# Substitutions in a nanobody against Pontimonas thioredoxin

Target, thioredoxin from Pontimonas: MPVTITLIGKPGCHLCDDARAVIAEVADDALDVEFDEVSLDDNPLWSELYGELIPVVLVNGKELAHWRVDKKELSHAVNTALAEAS

Starting nanobody: QVQLVESGGGSVQAGGSLRLSCAASGSSIIIVGAGWYRQAPGKQRELVAAIYSRGRIEYADFVKGRFTISRDNAKNTVYLQMNSLKPEDTAVYYCKALIRYSPGTGRRYPYWGQGTQVTVSS

Here is the predicted structure of the unmutated complex.
């Protein structure tokens, strides 16, 4: 199973754009990583739960960060998850 | 739907060369990165070579110097040039690619090809 990074955010969110760029850098340096996005515009229940926290970054469904994500922290979490999947 | 189709496999005598191709087809897709894996009977699938988005290339220790991975973005195709082939290289070779949909979000997903047989005889 690949490791999944999930970005919870919305269009027009500058912090989400920043997070997206960081995640893309990490995902694009691997072949076993998925990058998925969930938009609050398409998920009203999630808007209630996450609306003040976006962007939220999950690794395999577990929250790693919200508002901002550090590339080194994300890379470490992803590499740890990849090692456990093998 | 994205499909990865490998070609270029076959039988060759030891010392020979083969060029594998992996063509990605699908609507509005971009290969972000790709790799070749191989699986011999009774063994685990193992990485042979990978080429990443920013041009970083990785080779398994056993194939360094003999194989070259490359890509042609205009054709959505990734290649593995295999030279100086040995009987130990006999395996089914699989392409794996990380695919981004365009225009789109940041989303990326890995896909596997169906495999192409490479047989190297003494």
């Amino acid at each position: 199973m690949p490791v999944t990074i999930t970005l919870i955010g919305k269009p027009g969110c500058h912090l989400c754009d920043d997070a997206r760029a960081v995640i893309a850098e990490v995902a694009d340096d691997a072949l076993d990583v998925e990058f998925d996005e969930v938009s609050l515009d398409d998920n009203p229940l999630w808007s209630e739960l996450y609306g003040e926290l976006i962007p939220v970054v999950l690794v395999n469904g577990k929250e790693l960060a919200h508002w901002r994500v550090d590339k080194k922290e994300l890379s470490h979490a992803v590499n740890t998850a990849l090692a456990e999947a093998s | 739907q994205v499909q990865l189709v490998e070609s270029g496999g076959g039988s060759v005598q030891a010392g020979g060369s083969l060029r594998l191709s992996c063509a990605a087809s699908g609507s509005s897709i971009i290969i972000v990165g790709a790799g070749w894996y191989r699986q011999a009977p009774g063994k685990q699938r193992e990485l042979v070579a990978a080429i990443y988005s920013r041009g970083r290339i990785e080779y398994a220790d056993f194939v360094k110097g003999r194989f070259t991975i490359s890509r042609d973005n205009a054709k959505n195709t990734v290649y593995l040039q295999m030279n100086s082939l040995k009987p130990e290289d006999t395996a089914v070779y699989y392409c794996k690619a990380l695919i981004r949909y365009s225009p789109g979000t940041g989303r990326r997903y890995p896909y596997w090809g169906q495999g192409t047989q490479v047989t190297v005889s003494s």

The site ran from a helix (R20 to D29) through a loop (A30 to D32) into a strand (V33 to E37), with P2 alongside. Its acidic side chains lay among hydrophobic ones such as L31 and F35. The binder approached it mainly through CDR2 and CDR3.

All structures and outcomes here were predicted by computer and were not tested experimentally. Numbering is sequential along each chain, without an antibody scheme. Substitutions always refer to the binder, and each mutant was compared with the reference, the best design up to then.

## 1. S53R and G106L

The predicted verdict on S53R with G106L was a severely impaired binder. In CDR2, S53 had grazed target D28, while in CDR3, G106 had made a backbone hydrogen bond to target E37. The mutant had no reliable pose, leaving the cause unclear.

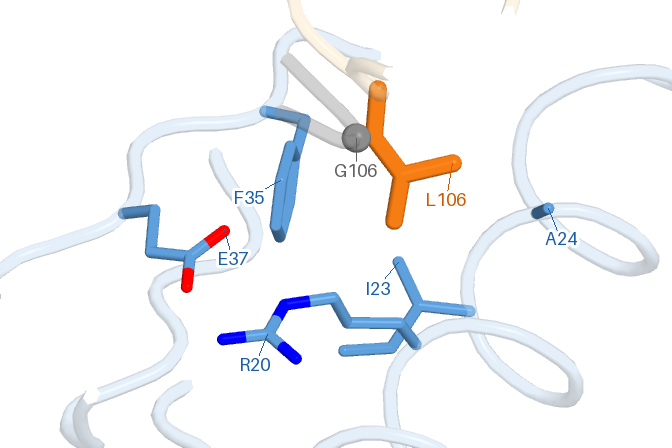
G106L near target R20, F35 and E37, with the old side chain gray, the new one orange and target residues blue. The close-ups each come from a single predicted structure, whose polar contacts are dashed; some don't hold up in repeat predictions, and the text doesn't count them.

## 2. R108Y

The sequence containing R108Y was predicted to bind far more loosely. Tyrosine kept this CDR3 position's backbone pairing with target F35 and packed on A27 instead of A24, but lost the salt bridge to D28. Binder R56 and R107 also lost contacts. Leaving D28 without its partner probably contributed.

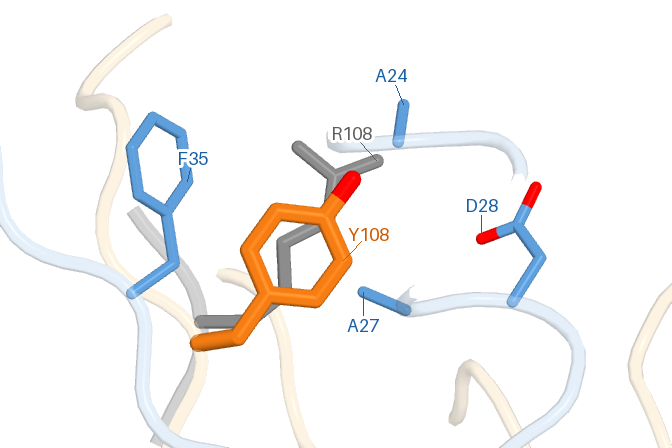
R108Y beside target A24, A27, D28 and F35.

## 3. Y52H, T105I and Y109W

With Y52H, T105I and Y109W, predicted binding fell steeply. Y52 had rested on target D29, A30 and L31, T105 had brushed E37, and Y109 had packed on E34 and hydrogen-bonded to D36. No trustworthy pose emerged, and the substitutions could not be judged separately.

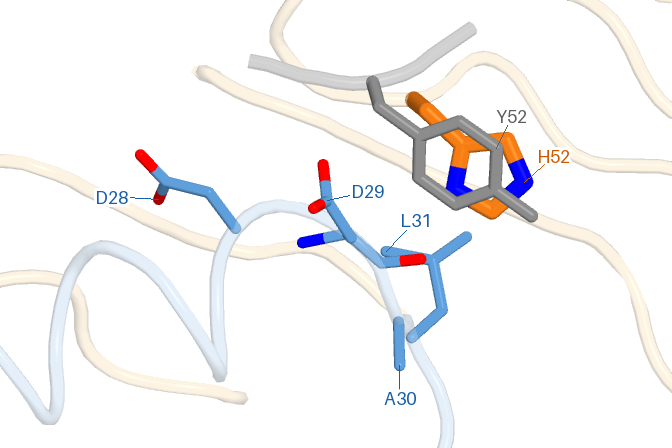
Y52H beside target D29, A30 and L31.

## 4. S53A and L98F

Consider S53A with L98F, which badly hurt modelled binding. S53 had lain near target D28, and CDR3's L98 had sat loosely against the target between A27 and V33. Phenylalanine may have been too bulky there, but without a dependable pose that remained a guess.

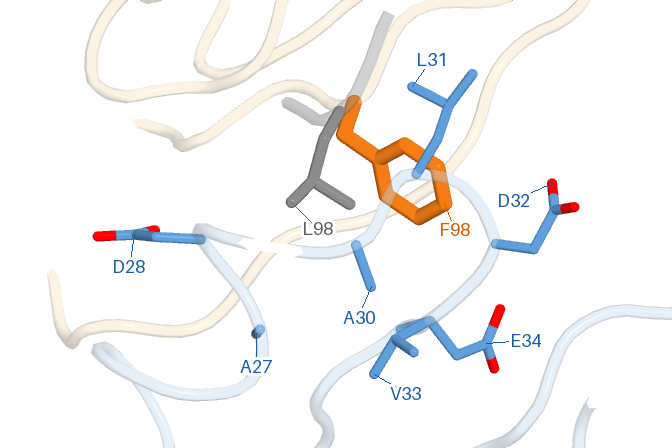
L98F beside target residues A27 to E34.

## 5. V32S and L98K

I read V32S with L98K as a loss for predicted binding. Serine in CDR1 scarcely reached target D28, where valine had packed. K98 hydrogen-bonded to the target backbone at A27, A30 and V33, while binder K96 lost its backbone bond to L31. Burying lysine's charge may have cost more than the new bonds returned.

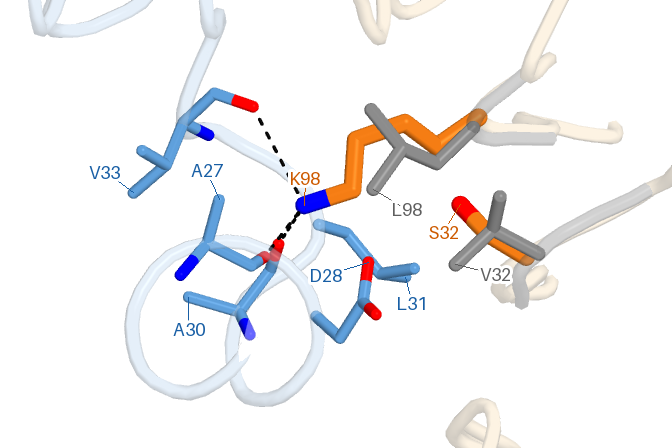
L98K and V32S near target A27, D28, A30 and V33.

## 6. L98Q

For L98Q alone, the computed verdict was an impaired binder. Glutamine replaced leucine's light contacts with hydrogen bonds to the target backbone at A27 and V33. A polar group gives up water on binding, and these bonds perhaps did not repay that cost here.

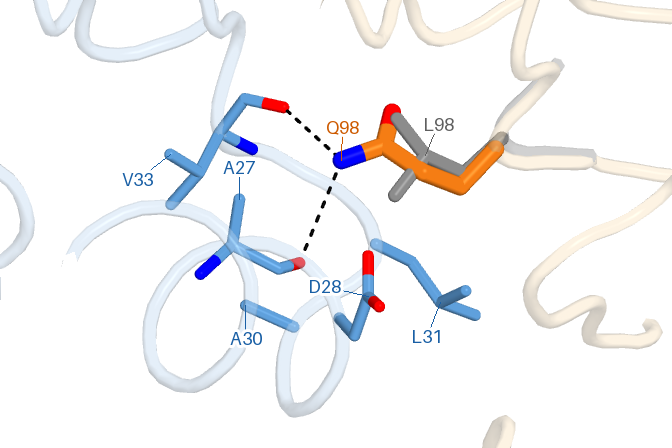
L98Q beside target A27, L31 and V33.

## 7. V32S and R108Y

The sequence containing V32S and R108Y was predicted to bind more tightly. Both new hydroxyls hydrogen-bonded to target D28, replacing valine's packing and arginine's salt bridge. Binder S53 gained a backbone bond to D28 and L98 settled against L31 and V33, although Y52, K96 and G106 lost contacts.

Since R108Y alone had fared badly, serine made the difference in the presence of tyrosine, plausibly by letting both hydroxyls share the carboxylate. This mutant became the reference.

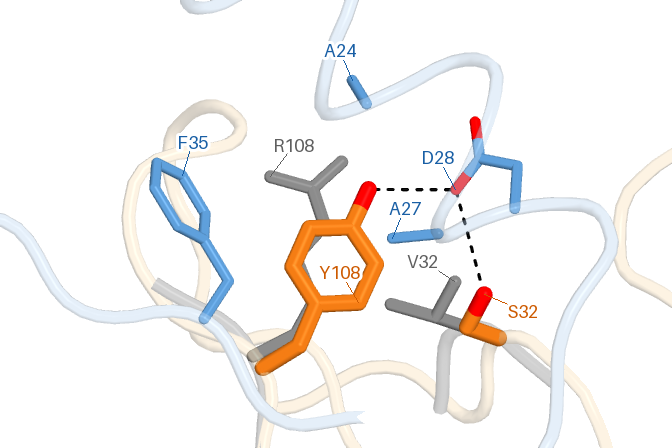
R108Y and V32S beside target A27, D28 and F35.

## 8. S32K

With S32K, expected binding dropped sharply. Serine's hydrogen bond to target D28 gave way to no credible pose at all. Lysine complemented the acid in charge but was probably too long for this spot.

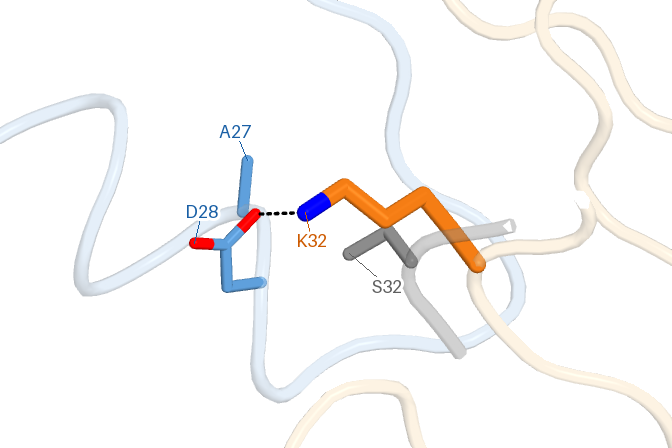
S32K beside target A27 and D28.

## 9. L98Q

Now take L98Q on the reference carrying S32 and Y108, where it hurt predicted binding. Glutamine retained leucine's packing on target L31 and V33, added packing on A30, and hydrogen-bonded to the backbone at A27 and V33. Binder Y52 and K96 also regained contacts with L31. These gains did not explain the decline.

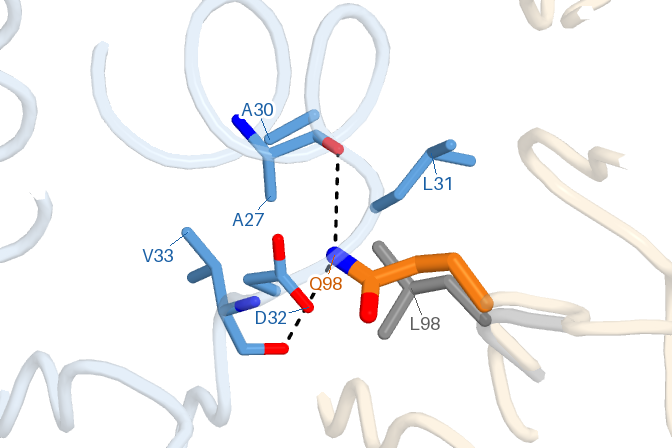
L98Q beside target A27, A30, L31 and V33.

## 10. P110L

To my eye, P110L was a heavy loss for modelled binding. Proline had packed on target P2 and E34, and the mutant could not be placed with confidence. Proline's ring restricts the backbone, so this version of CDR3 may have relied on its rigidity.

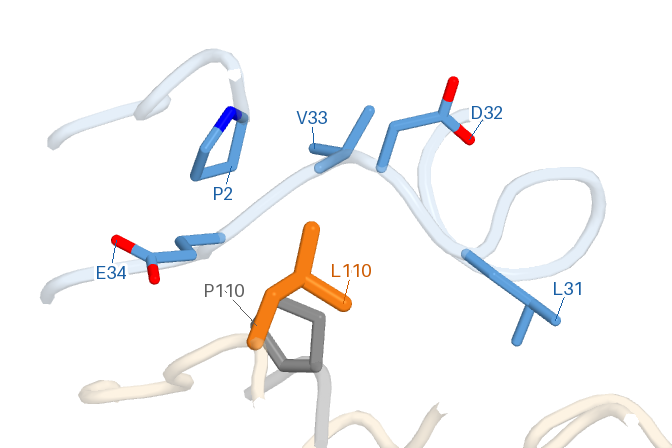
P110L beside target P2, D32 and E34.

## 11. S53V and Y108I

The predicted verdict on S53V with Y108I was a greatly impaired binder. Valine preserved serine's contacts with target D28. Isoleucine still packed on A27 and F35 and kept the backbone pairing, but could not hydrogen-bond to D28, and binder L98 shifted from L31 toward A27. The missing hydroxyl was the likelier cause, though it was not isolated.

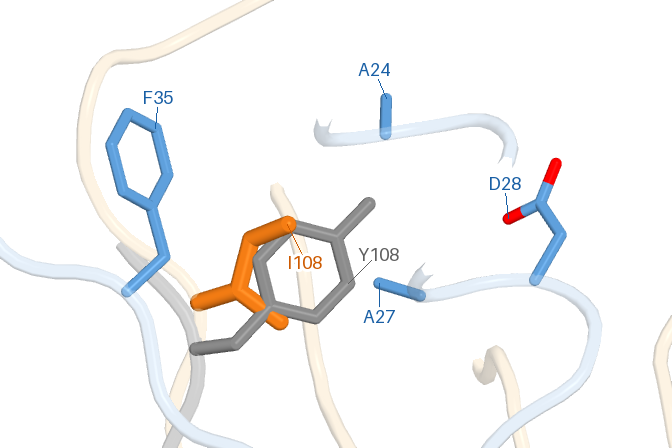
Y108I beside target A27, D28 and F35.

## 12. Y52V, K96H and T105E

The sequence containing Y52V, K96H and T105E was expected to bind much more loosely. Y52 had covered target D29 and A30, K96 had formed a salt bridge with D32, and T105 had skimmed R20 and F35. No convincing pose remained. Shrinking the aromatic, removing a positive charge or bringing an acid toward an acidic surface could each have contributed.

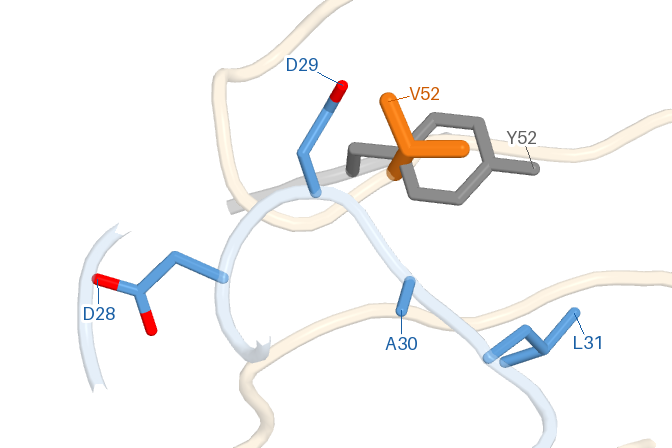
Y52V laid onto the earlier design's pose, beside target D29, A30 and L31.

## 13. S32N and Y108R

With S32N and Y108R, computed binding went far down. Asparagine kept a hydrogen bond to target D28, and arginine restored the original salt bridge. Several starting contacts returned, but binder S53 lost its backbone bond to D28 and L98 its packing on L31 and V33. D28 apparently rewarded a particular arrangement of partners more than charge alone.

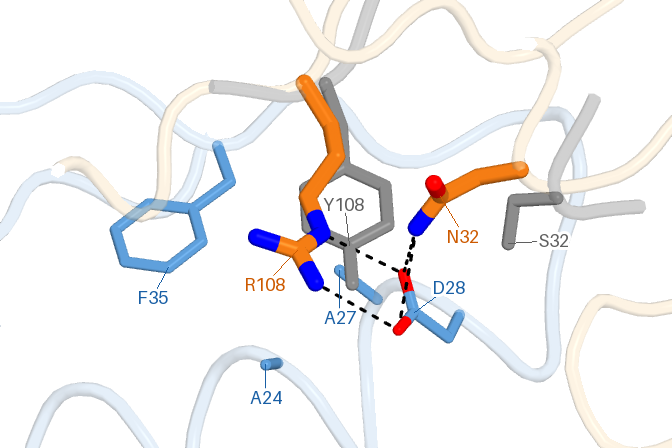
Y108R and S32N beside target A24, D28 and F35.

## 14. S53R, L98Q and G106L

Consider S53R, L98Q and G106L together, which helped predicted binding. R53 kept serine's contacts with target D28. Q98 held leucine's packing on L31 and V33 while hydrogen-bonding to the backbone at A27, A30, D32 and V33. L106 packed on R20 and F35, which glycine had only approached. Binder R100 gained a salt bridge to D28, while Y109 let go of D36.

L98Q alone had lowered predicted binding, as had the other two on the starting design. The combination may have seated glutamine well enough to satisfy its polar group, but no single substitution earned the credit. This mutant became the reference.

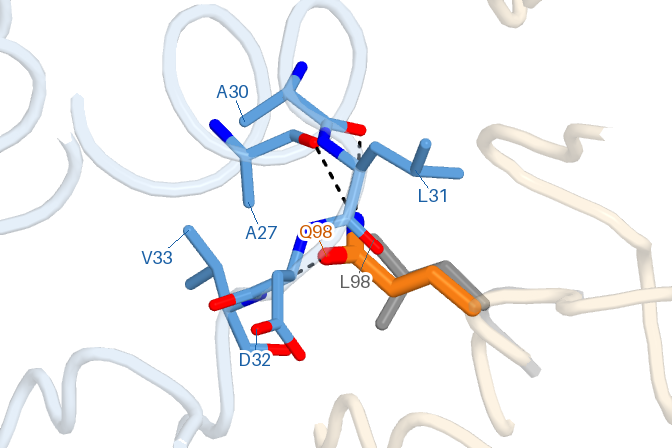
L98Q beside target A27, A30, D32 and V33.

## 15. P110L

As I see it, P110L on this reference was a non-event for predicted binding. Leucine kept the packing on target P2 and E34, reached D32 and added a backbone hydrogen bond to E34. Binder Y37 and Q98 lost packing on L31, amid other small exchanges. Perhaps CDR3 was now anchored well enough to tolerate losing proline. The reference kept P110.

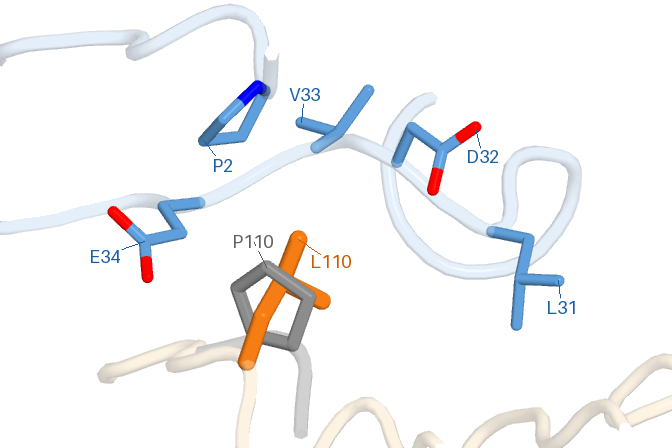
P110L beside target P2, D32 and E34.

## 16. Y109R

For Y109R, the computed verdict was an improved binder. Tyrosine had only packed on target E34. Arginine kept that contact, hydrogen-bonded to the F35 backbone and formed a salt bridge with D36, while binder P110 gained packing on D32. A long, positive side chain seemed well suited to this acidic strand, and the substitution was kept.

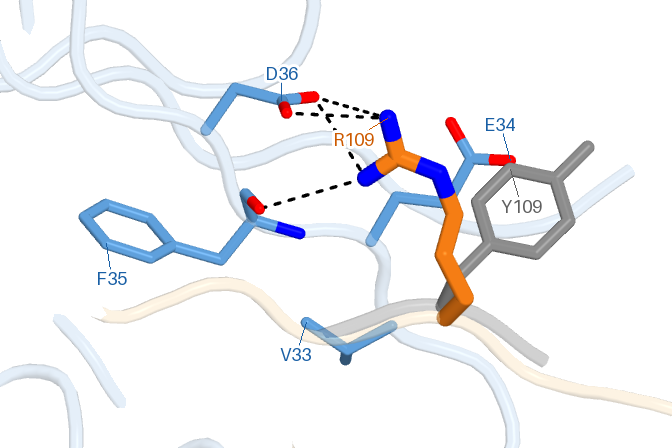
Y109R beside target E34, F35 and D36.

## What this target wants from a binder

The best design carried V32S, S53R, L98Q, G106L, R108Y and Y109R, and was predicted to bind far better than the starting nanobody.

Final sequence: QVQLVESGGGSVQAGGSLRLSCAASGSSIIISGAGWYRQAPGKQRELVAAIYRRGRIEYADFVKGRFTISRDNAKNTVYLQMNSLKPEDTAVYYCKAQIRYSPGTLRYRPYWGQGTQVTVSS

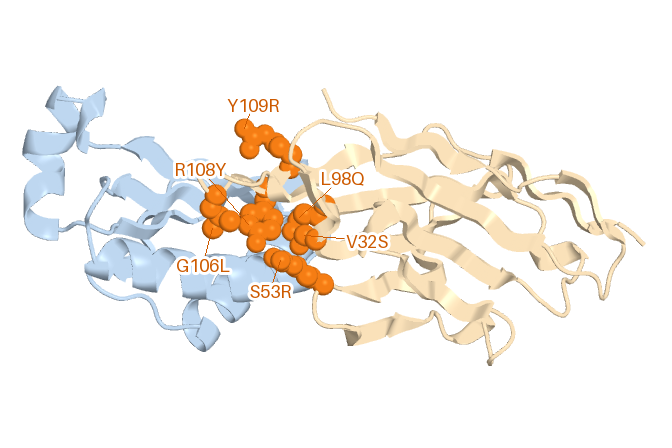
The whole final complex, with the target pale blue, the binder pale orange and side chains that differ from the start as orange spheres.

The predictions favored surrounding target D28 with a small hydroxyl at binder position 32 and a tyrosine at 108, which also packed on F35 and paired with its backbone. Positive side chains met the acids: binder R53 and R100 at D28, R56 at D29, K96 at D32 and R109 at D36. Of these, only R109 was tested alone.

The favored design covered target L31 with binder aromatics Y37 and Y52, placed leucine at 106 against F35, and kept P110 against P2 and E34. Glutamine at 98 bonded to the target backbone, but was favored only alongside R53 and L106.

The predictions argued against lysine at 32 and, less directly, against replacing Y52, K96 or Y108, or putting phenylalanine or lysine at 98. Above all, they favored judging substitutions in combination, since the same side chain could fare differently once other positions had changed.